# Tuning a minibinder against a ComF family protein

The target is a ComF family protein from Neptunomonas. Its binding site spans helices and loops, mixing nonpolar patches with charged side chains.

Target sequence: MESKKKNRWFIFNQSCVICQRHSPDSVCHHCQQELPWSGPSCYRCAIGLDITVPRSLCQDCRALPPHFDHCHAAFEYRFPVNQLLKRAKHLAGANVLRTLARCLASSLLEQPQNWPDALVPVPLHQARQLKRGFNQAELIAKQLSTQLGIPLLAERLVRQTPTFSQAKLSARARRANLHSSFSLQRALPRHIALIDDVMTTGSTANTISEYLKSTGVERVDVWVIARTPTPRQM

Starting binder, 81 residues: MKTKKQIIIEEAKEILEELRENMEEDIEDSKGYIEELEKKGDDSPEGKKQLRYFKYVVSDSKQAIEVIDELLELLDELEKQ

The two are predicted to dock like this:
């Protein structure tokens, strides 16, 4: 009995996933300080910029503004945050994701904010959520709601299953029909924040924001753990 | 006809098998990164940190699989009762 249970002892010892020292947090305080925290960035899409002027916009957002009003990212999407987020897609990574969400909340509190009335997680497709057992955006939003005291409105925004006719459309035609792929279960307040793990192209956030504004939402912020660089910046 | 006990055991096994598969994927992916990093020979602080991280993922995931396999054995024993 005793010899067969030696290996179970390991699962009760907590350690930082980055430096492997004993830690109550999945990412210890020291490693948190060395994460790739966002620097100056585009007010609209959070892409990194070289300048510190408040409310600066990147070239793309000046030329063609997205429908969301402001994006805040805690981190740049690079090592180790990129790998932590990839691993957090599994149920076993939920504690790391909670630590990163606490970092996001802290970064939001370091700046004056026009605070939203509610947090709305970006929905997963139903089939994907059933297979995984959780939505990463929902876990992040729950942590933010608890820490910031802003109501979480989960399950208000849902993603529709694409129809057969949508599946046959070109990629451009599918983008033109994407806002019909979402529905709202009940009305939302006039100012909300969409919550997601990573901002990539902003296409999903932009489509959701366009839809929500057509329903009466006036301001949409987007809060993410990390923002990817453009291919030029990589 | 399955009892509630049998249904619970089957669901627990499915969760554990999915976690096991995820750990094996993490191991396979991390071994690929380790191979690429060792081939490059990047001795910078950043390169060394990445290599240590992926080696940790392999070790940690293997230990998780051992625990998962032990739990699956216990569920098999419970199912026989």
């Amino acid at each position: 009995m005793e010899s067969k249970k030696k290996n179970r002892w390991f699962i009760f010892n907590q350690s930082c996933v980055i430096c492997q020292r004993h830690s109550p947090d999945s990412v210890c305080h020291h490693c948190q300080q060395e994460l790739p925290w966002s620097g100056p960035s585009c007010y609209r899409c959070a892409i990194g910029l070289d300048i510190t002027v408040p409310r600066s916009l990147c070239q793309d957002c000046r030329a063609l503004p997205p429908h969301f009003d402001h994006c805040h990212a805690a981190f740049e999407y690079r090592f180790p945050v990129n790998q932590l987020l990839k691993r957090a897609k599994h149920l076993a990574g939920a504690n790391v994701l909670r630590t990163l969400a606490r970092c996001l909340a802290s970064s939001l509190l370091e700046q004056p904010q026009n605070w939203p009335d509610a947090l709305v997680p970006v929905p997963l497709h139903q089939a994907r959520q059933l297979k995984r057992g959780f939505n990463q955006a929902e876990l992040i939003a729950k942590q933010l709601s608890t820490q910031l005291g802003i109501p979480l409105l989960a399950e208000r925004l849902v993603r529709q299953t694409p129809t057969f006719s949508q599946a046959k459309l070109s990629a451009r035609a599918r983008r033109a029909n994407l806002h019909s792929s979402f529905s709202l279960q009940r009305a939302l307040p006039r100012h909300i924040a969409l919550i997601d793990d990573v901002m990539t192209t902003g296409s999903t956030a932009n489509t959701i924001s366009e839809y929500l504004k057509s329903t009466g939402v006036e301001r949409v912020d987007v809060w993410v753990i990390a923002r990817t660089p453009t291919p030029r910046q990589m | 006809m399955k009892t509630k006990k049998q249904i619970i055991i089957e669901e627990a096994k499915e969760i554990l098998e999915e976690l096991r598969e995820n750990m094996e994927e993490d191991i396979e992916d991390s071994k690929g990164y380790i191979e690429e990093l060792e081939k490059k020979g990047d001795d910078s602080p950043e390169g060394k940190k990445q290599l240590r991280y992926f080696k940790y993922v392999v070790s940690d995931s293997k230990q998780a699989i051992e625990v998962i396999d032990e739990l699956l054995e216990l569920l098999d024993e419970l199912e026989k009762q």

At the start, binder helix 2 lies against target V17, Q20, F79, Q83 and L84, helix 1 meets target H90, and both reach target R87. All structures and outcomes here are computed, not measured. Each trial alters the working design, the best so far.

## Trial 1: D60N/A64I

Binder D60 forms a salt bridge with target R87; A64 has no stable contact. Is this variant predicted to bind more tightly than the start?

Prediction: Yes, more tightly. Binder N60 and S61 hydrogen-bond to R87, and I64 grazes it and target I11. Neutral partners may suit an arginine already paired with binder D26, though neither swap is tested alone. Both are kept.

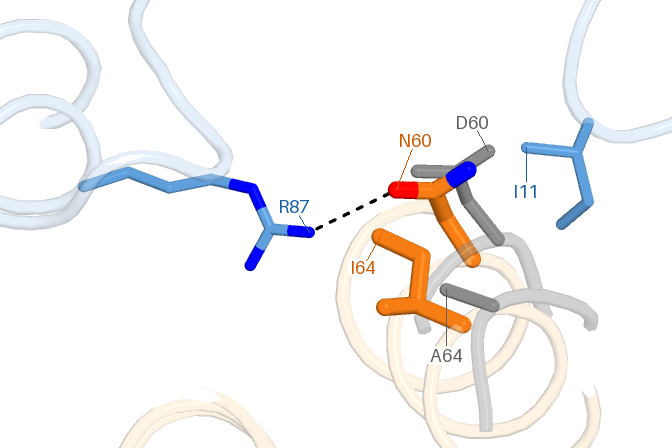
D60N/A64I near target I11 and R87, with old side chains gray, new ones orange and target residues blue. Throughout, dashed lines are the polar contacts of just the one model drawn; a bond that most other predictions lack is treated as absent in the text.

## Trial 2: Q50K/L74D

Binder Q50 rests against target F79; L74 makes no lasting contact. Should the variant hold on as well as before?

Prediction: Yes, about as well. K50 still meets F79, probably because lysine also offers a hydrocarbon stem. Neither swap is kept.

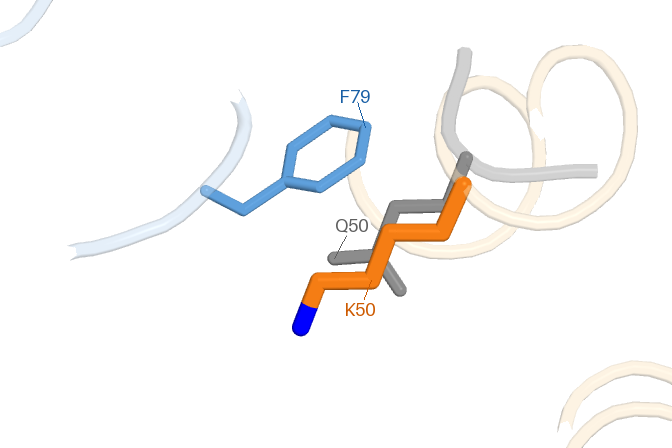
Q50K beside target F79.

## Trial 3: N22H/Q50V

Binder N22 lies against and hydrogen-bonds to target H90, while Q50 meets target F79. Which way does predicted affinity move?

Prediction: Sharply downward. No reliable bound arrangement emerges, so contacts cannot explain the drop. Both swaps are discarded.

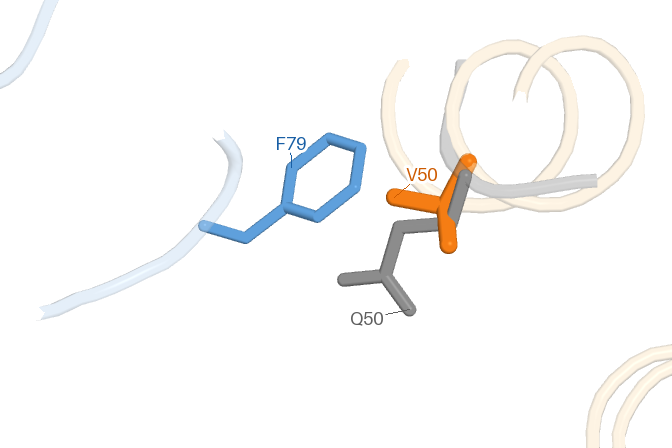
Q50V, overlaid on the earlier pose, near target F79.

## Trial 4: E11V/Y33I

Binder E11 brushes target R132, and Y33 brushes target Q83 and K86. What verdict describes the expected effect on binding?

Prediction: Decline. Neither replacement keeps a stable contact, suggesting that light polar touches at the rim may matter. The working design stands.

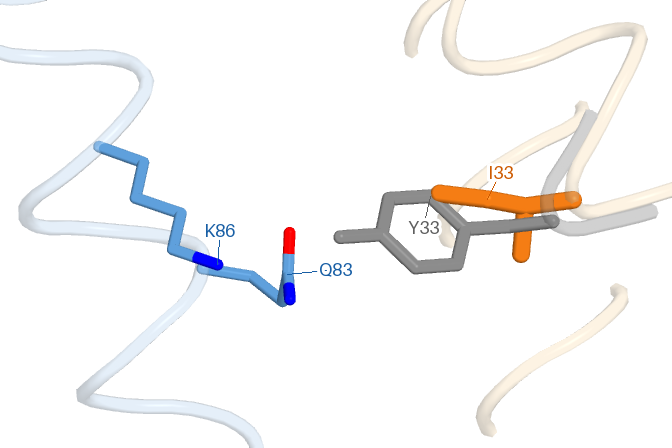
Y33I near target Q83 and K86.

## Trial 5: V57Y/E70W

Binder V57 grazes target R87, and E70 forms a salt bridge with target R8. Is tighter binding expected?

Prediction: No, binding is weaker. Y57 presses against R87, W70 only skims target K6, and the binder shifts. Losing the R8 bridge and the hydrogen bonds from binder N60 and S61 to R87 probably outweighs new helix 1 contacts. Neither swap stays.

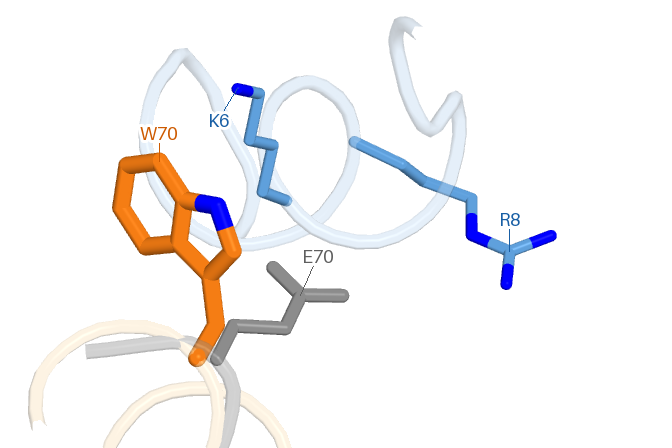
E70W near target K6 and R8.

## Trial 6: E14Y/D26E

Binder E14 and D26 form salt bridges with target K131 and R87, respectively. Should this variant keep its grip?

Prediction: No, it holds on far less well. Y14 loses K131. E26 keeps its bridge, but binder N60 loses its bond to R87. The missing charge, the longer acid or both could be responsible. Both are dropped.

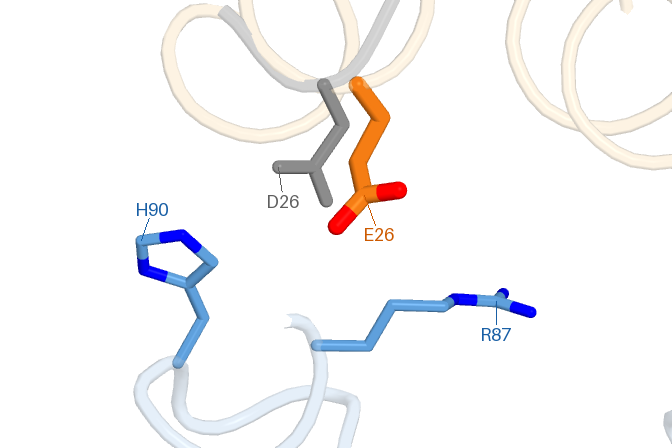
D26E beside target R87 and H90.

## Trial 7: N60G/V67P

Binder N60 hydrogen-bonds to target R87, and V67 sits against target I11. In which direction should affinity shift?

Prediction: Steeply downward. G60 has no side chain to offer, P67 only grazes I11, and binder S61 also releases R87. Glycine and proline may additionally destabilize helix 2. The working design is unchanged.

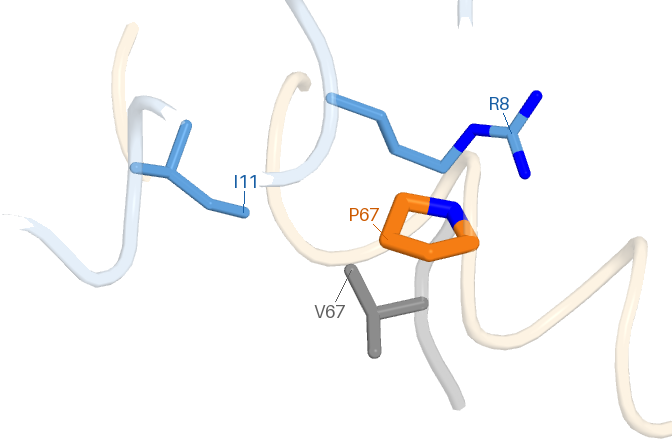
V67P near target R8 and I11.

## Trial 8: E14F/E18I

Binder E14 pairs with target K131; E18 has no regular partner. What is the expected consequence?

Prediction: Decline, and a large one. F14 loses the bridge, I18 merely brushes K131, and binder N60 and S61 release target R87. Both variants lacking E14 fare badly, hinting that its charge matters, though each has a second swap. This pair is discarded.

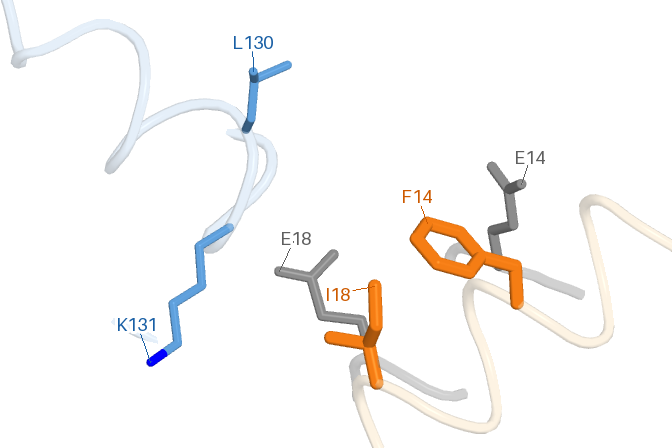
E14F/E18I near target L130 and K131.

## Trial 9: Y56F/Q63E

Binder Y56 lies against target V17 and Q20, and Q63 against target F10. Does modelled binding tighten?

Prediction: No, it weakens. F56 keeps both partners, while E63 leaves F10 and skims target I11. Trial 2 loses the F10 contact without cost, so the missing hydroxyl or added charge seems a likelier cause. Neither swap is kept.

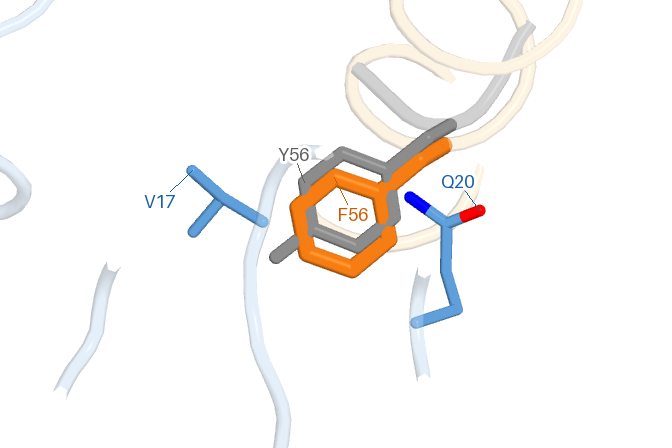
Y56F beside target V17 and Q20.

## Trial 10: E18N/Q50K

Binder E18 lacks a stable contact, and Q50 leans on target F79. Is the variant expected to hold on as well?

Prediction: Yes, and even better. N18 brushes target L130 and K131, K50 retains F79, and binder K49 gains target I18. Trial 2's unchanged result hints that E18N helps, although L74D could mask a benefit of Q50K there. Both swaps join the working design.

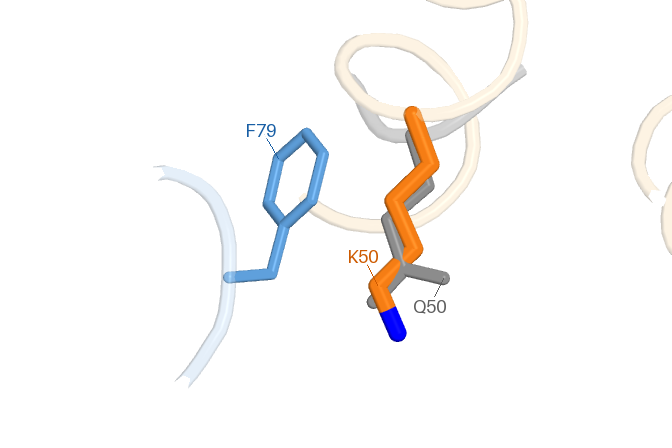
Q50K next to target F79.

## Trial 11: Y33H/Y56K

Binder Y33 lightly touches target Q83 and K86, while Y56 covers target V17 and Q20. Where does predicted affinity go?

Prediction: Far downward. The binder cannot be placed with confidence. Removing the ring over V17 is a plausible cause, but no contacts confirm it. Both swaps are dropped.

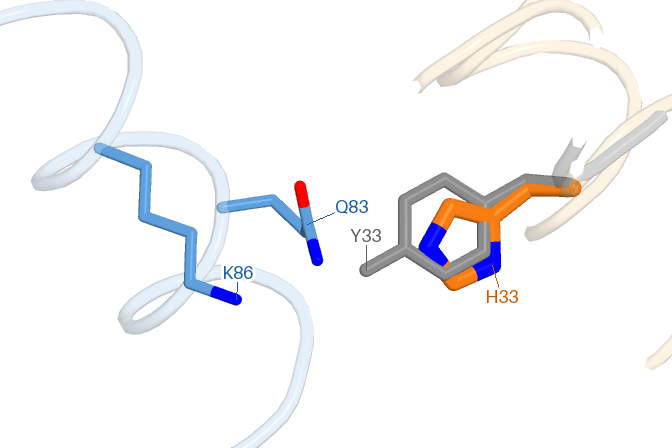
Y33H, overlaid on the earlier pose, near target Q83 and K86.

## Trial 12: N22G/Y56W

Binder N22 rests on target H90, and Y56 on target V17 and Q20. Which word sums up the expected change?

Prediction: Improvement. G22 only grazes H90, while W56 keeps both partners. The broader ring may cover them better, or glycine may ease crowding at H90; the trial cannot separate these. Both carry forward.

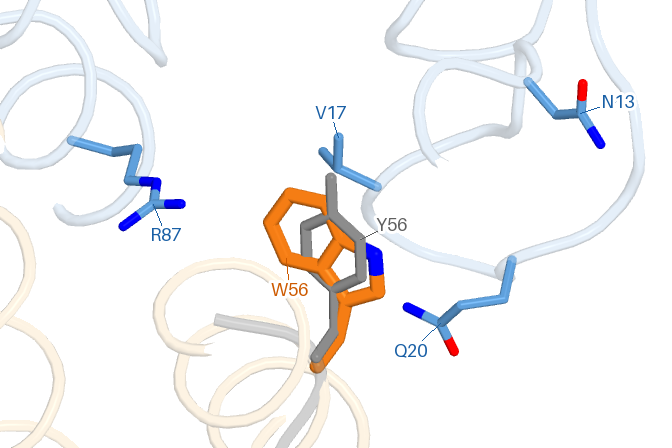
Y56W with target N13, V17, Q20 and R87.

## Trial 13: L19F/R52Y

Binder L19 skims target H90, L91 and A92, and R52 lies along target Q20. Should this variant bind more tightly than the working design?

Prediction: No, less tightly. F19 settles against L91 and A92, but Y52 hardly reaches Q20, and binder K49 loses target I18 and F79. The helix 2 losses apparently outweigh the gains. Neither swap stays.

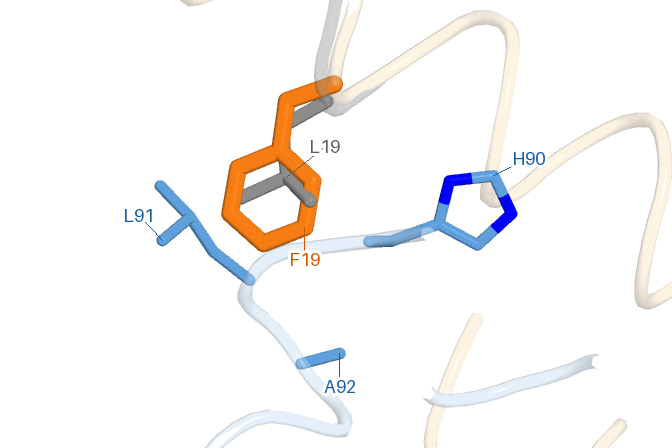
L19F beside target H90, L91 and A92.

## Trial 14: K49E/Y53E

Binder K49 bridges to target E34 and touches target I18 and F79. Binder Y53 nestles among target V17, F79, Q83 and L84. Is the modelled hold as good as before?

Prediction: No, it is far weaker. The binder sits differently, with E49 pairing with target R78 and E53 touching F79 and hydrogen-bonding to target N82 and Q83. Repulsion from E34 and loss of the aromatic ring likely disfavor the earlier fit. Both are discarded.

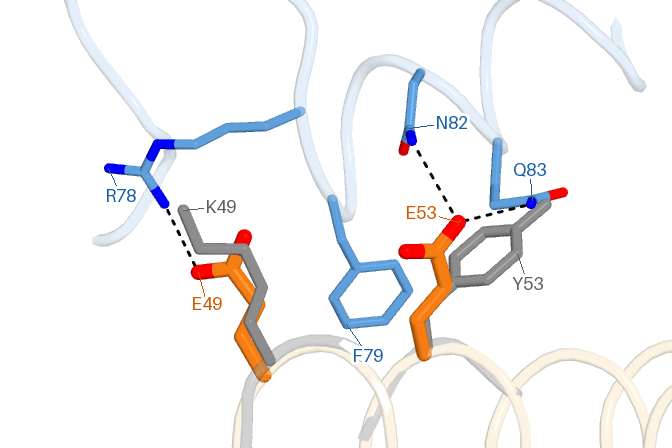
K49E/Y53E near target R78, F79, N82 and Q83, with the old binder overlaid on the new pose.

## Trial 15: N60D/I64V

Binder N60 hydrogen-bonds to target R87, and I64 brushes target R87 and A92. Which way should affinity move?

Prediction: Downward. D60 restores the salt bridge, while the shorter V64 loses contact. As in trial 1, asparagine with isoleucine comes out ahead, so an extra salt bridge need not mean a better design. The working design stands.

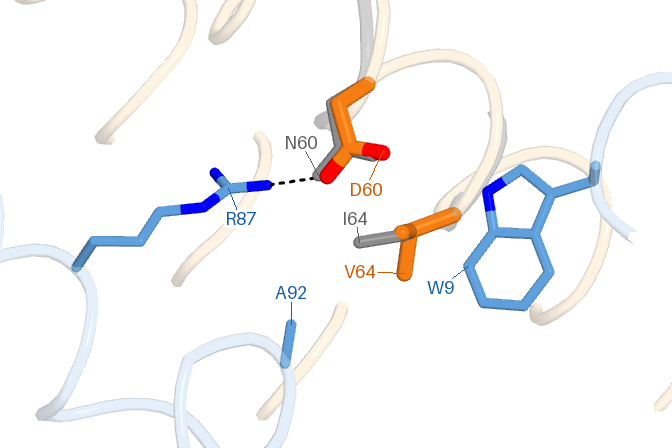
N60D/I64V near target W9, R87 and A92.

## Trial 16: N60V/V67S

Binder N60 bonds to target R87; V67 now has no lasting contact. What verdict fits the expected effect?

Prediction: Decline, a steep one. No dependable binding arrangement appears. Valine's side chain cannot hydrogen-bond to R87, which may contribute. Neither swap is kept.

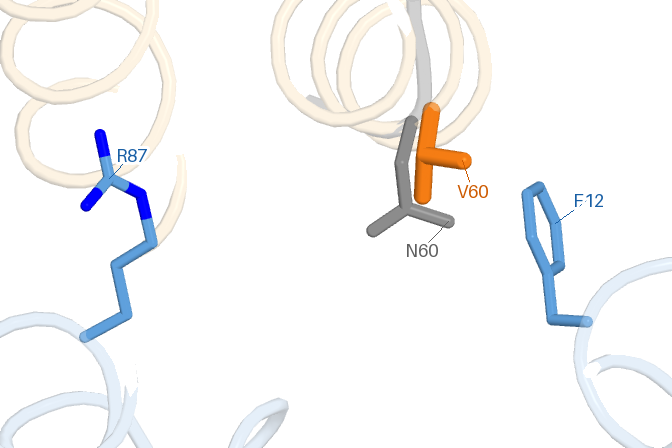
N60V near target F12 and R87.

## Trial 17: G22H/D26Q

Binder G22 grazes target H90, while D26 hydrogen-bonds to H90 and bridges to target R87. Is binding predicted to tighten?

Prediction: No, it is much weaker, and the binder's placement is uncertain. Glutamine lacks the charge for the bridge. Histidine at binder position 22 also features in trial 3's drop, so crowding at H90 is possible too. Both are dropped.

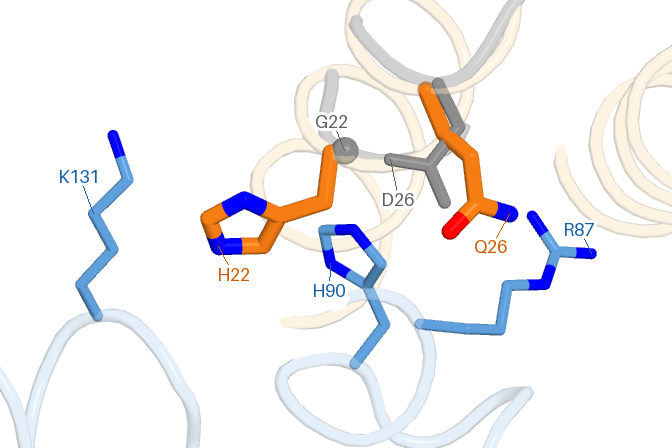
G22H/D26Q, overlaid on the earlier pose, near target R87, H90 and K131.

## The resulting design

The best design comes from trial 12. It carries E18N/N22G/Q50K/Y56W/D60N/A64I and is predicted to bind far better than the start.

Final sequence: MKTKKQIIIEEAKEILENLREGMEEDIEDSKGYIEELEKKGDDSPEGKKKLRYFKWVVSNSKQIIEVIDELLELLDELEKQ

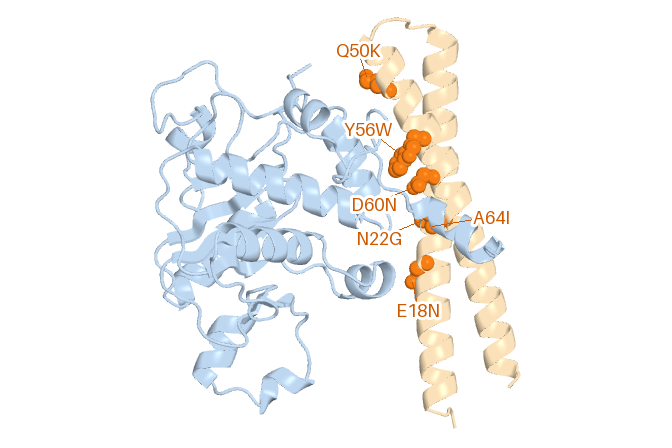
The final complex, with the target pale blue, the binder pale orange and side chains that differ from the start as orange spheres.

## What this target wants

The predictions favor surrounding target R87 with one acid, binder D26, and neutral hydrogen-bonding partners, binder N60 and S61, flanked by nonpolar M23 and I64.

On binder helix 2, they favor aromatic rings: Y53 against target V17, F79, Q83 and L84, F54 against target Q83, and W56 over target V17 and Q20. Long basic side chains at binder positions 49, 50 and 52 add packing, with K49 also pairing with target E34. On helix 1, the favored design retains acidic E14 and has neutral N18 and tiny G22.

The predictions argue against histidine at binder position 22, aromatics at 14, acids at 49 and 53, helix breakers in helix 2, and swaps that disturb the bonds to target R87. Because every trial pairs two swaps, these single-position preferences remain inferences.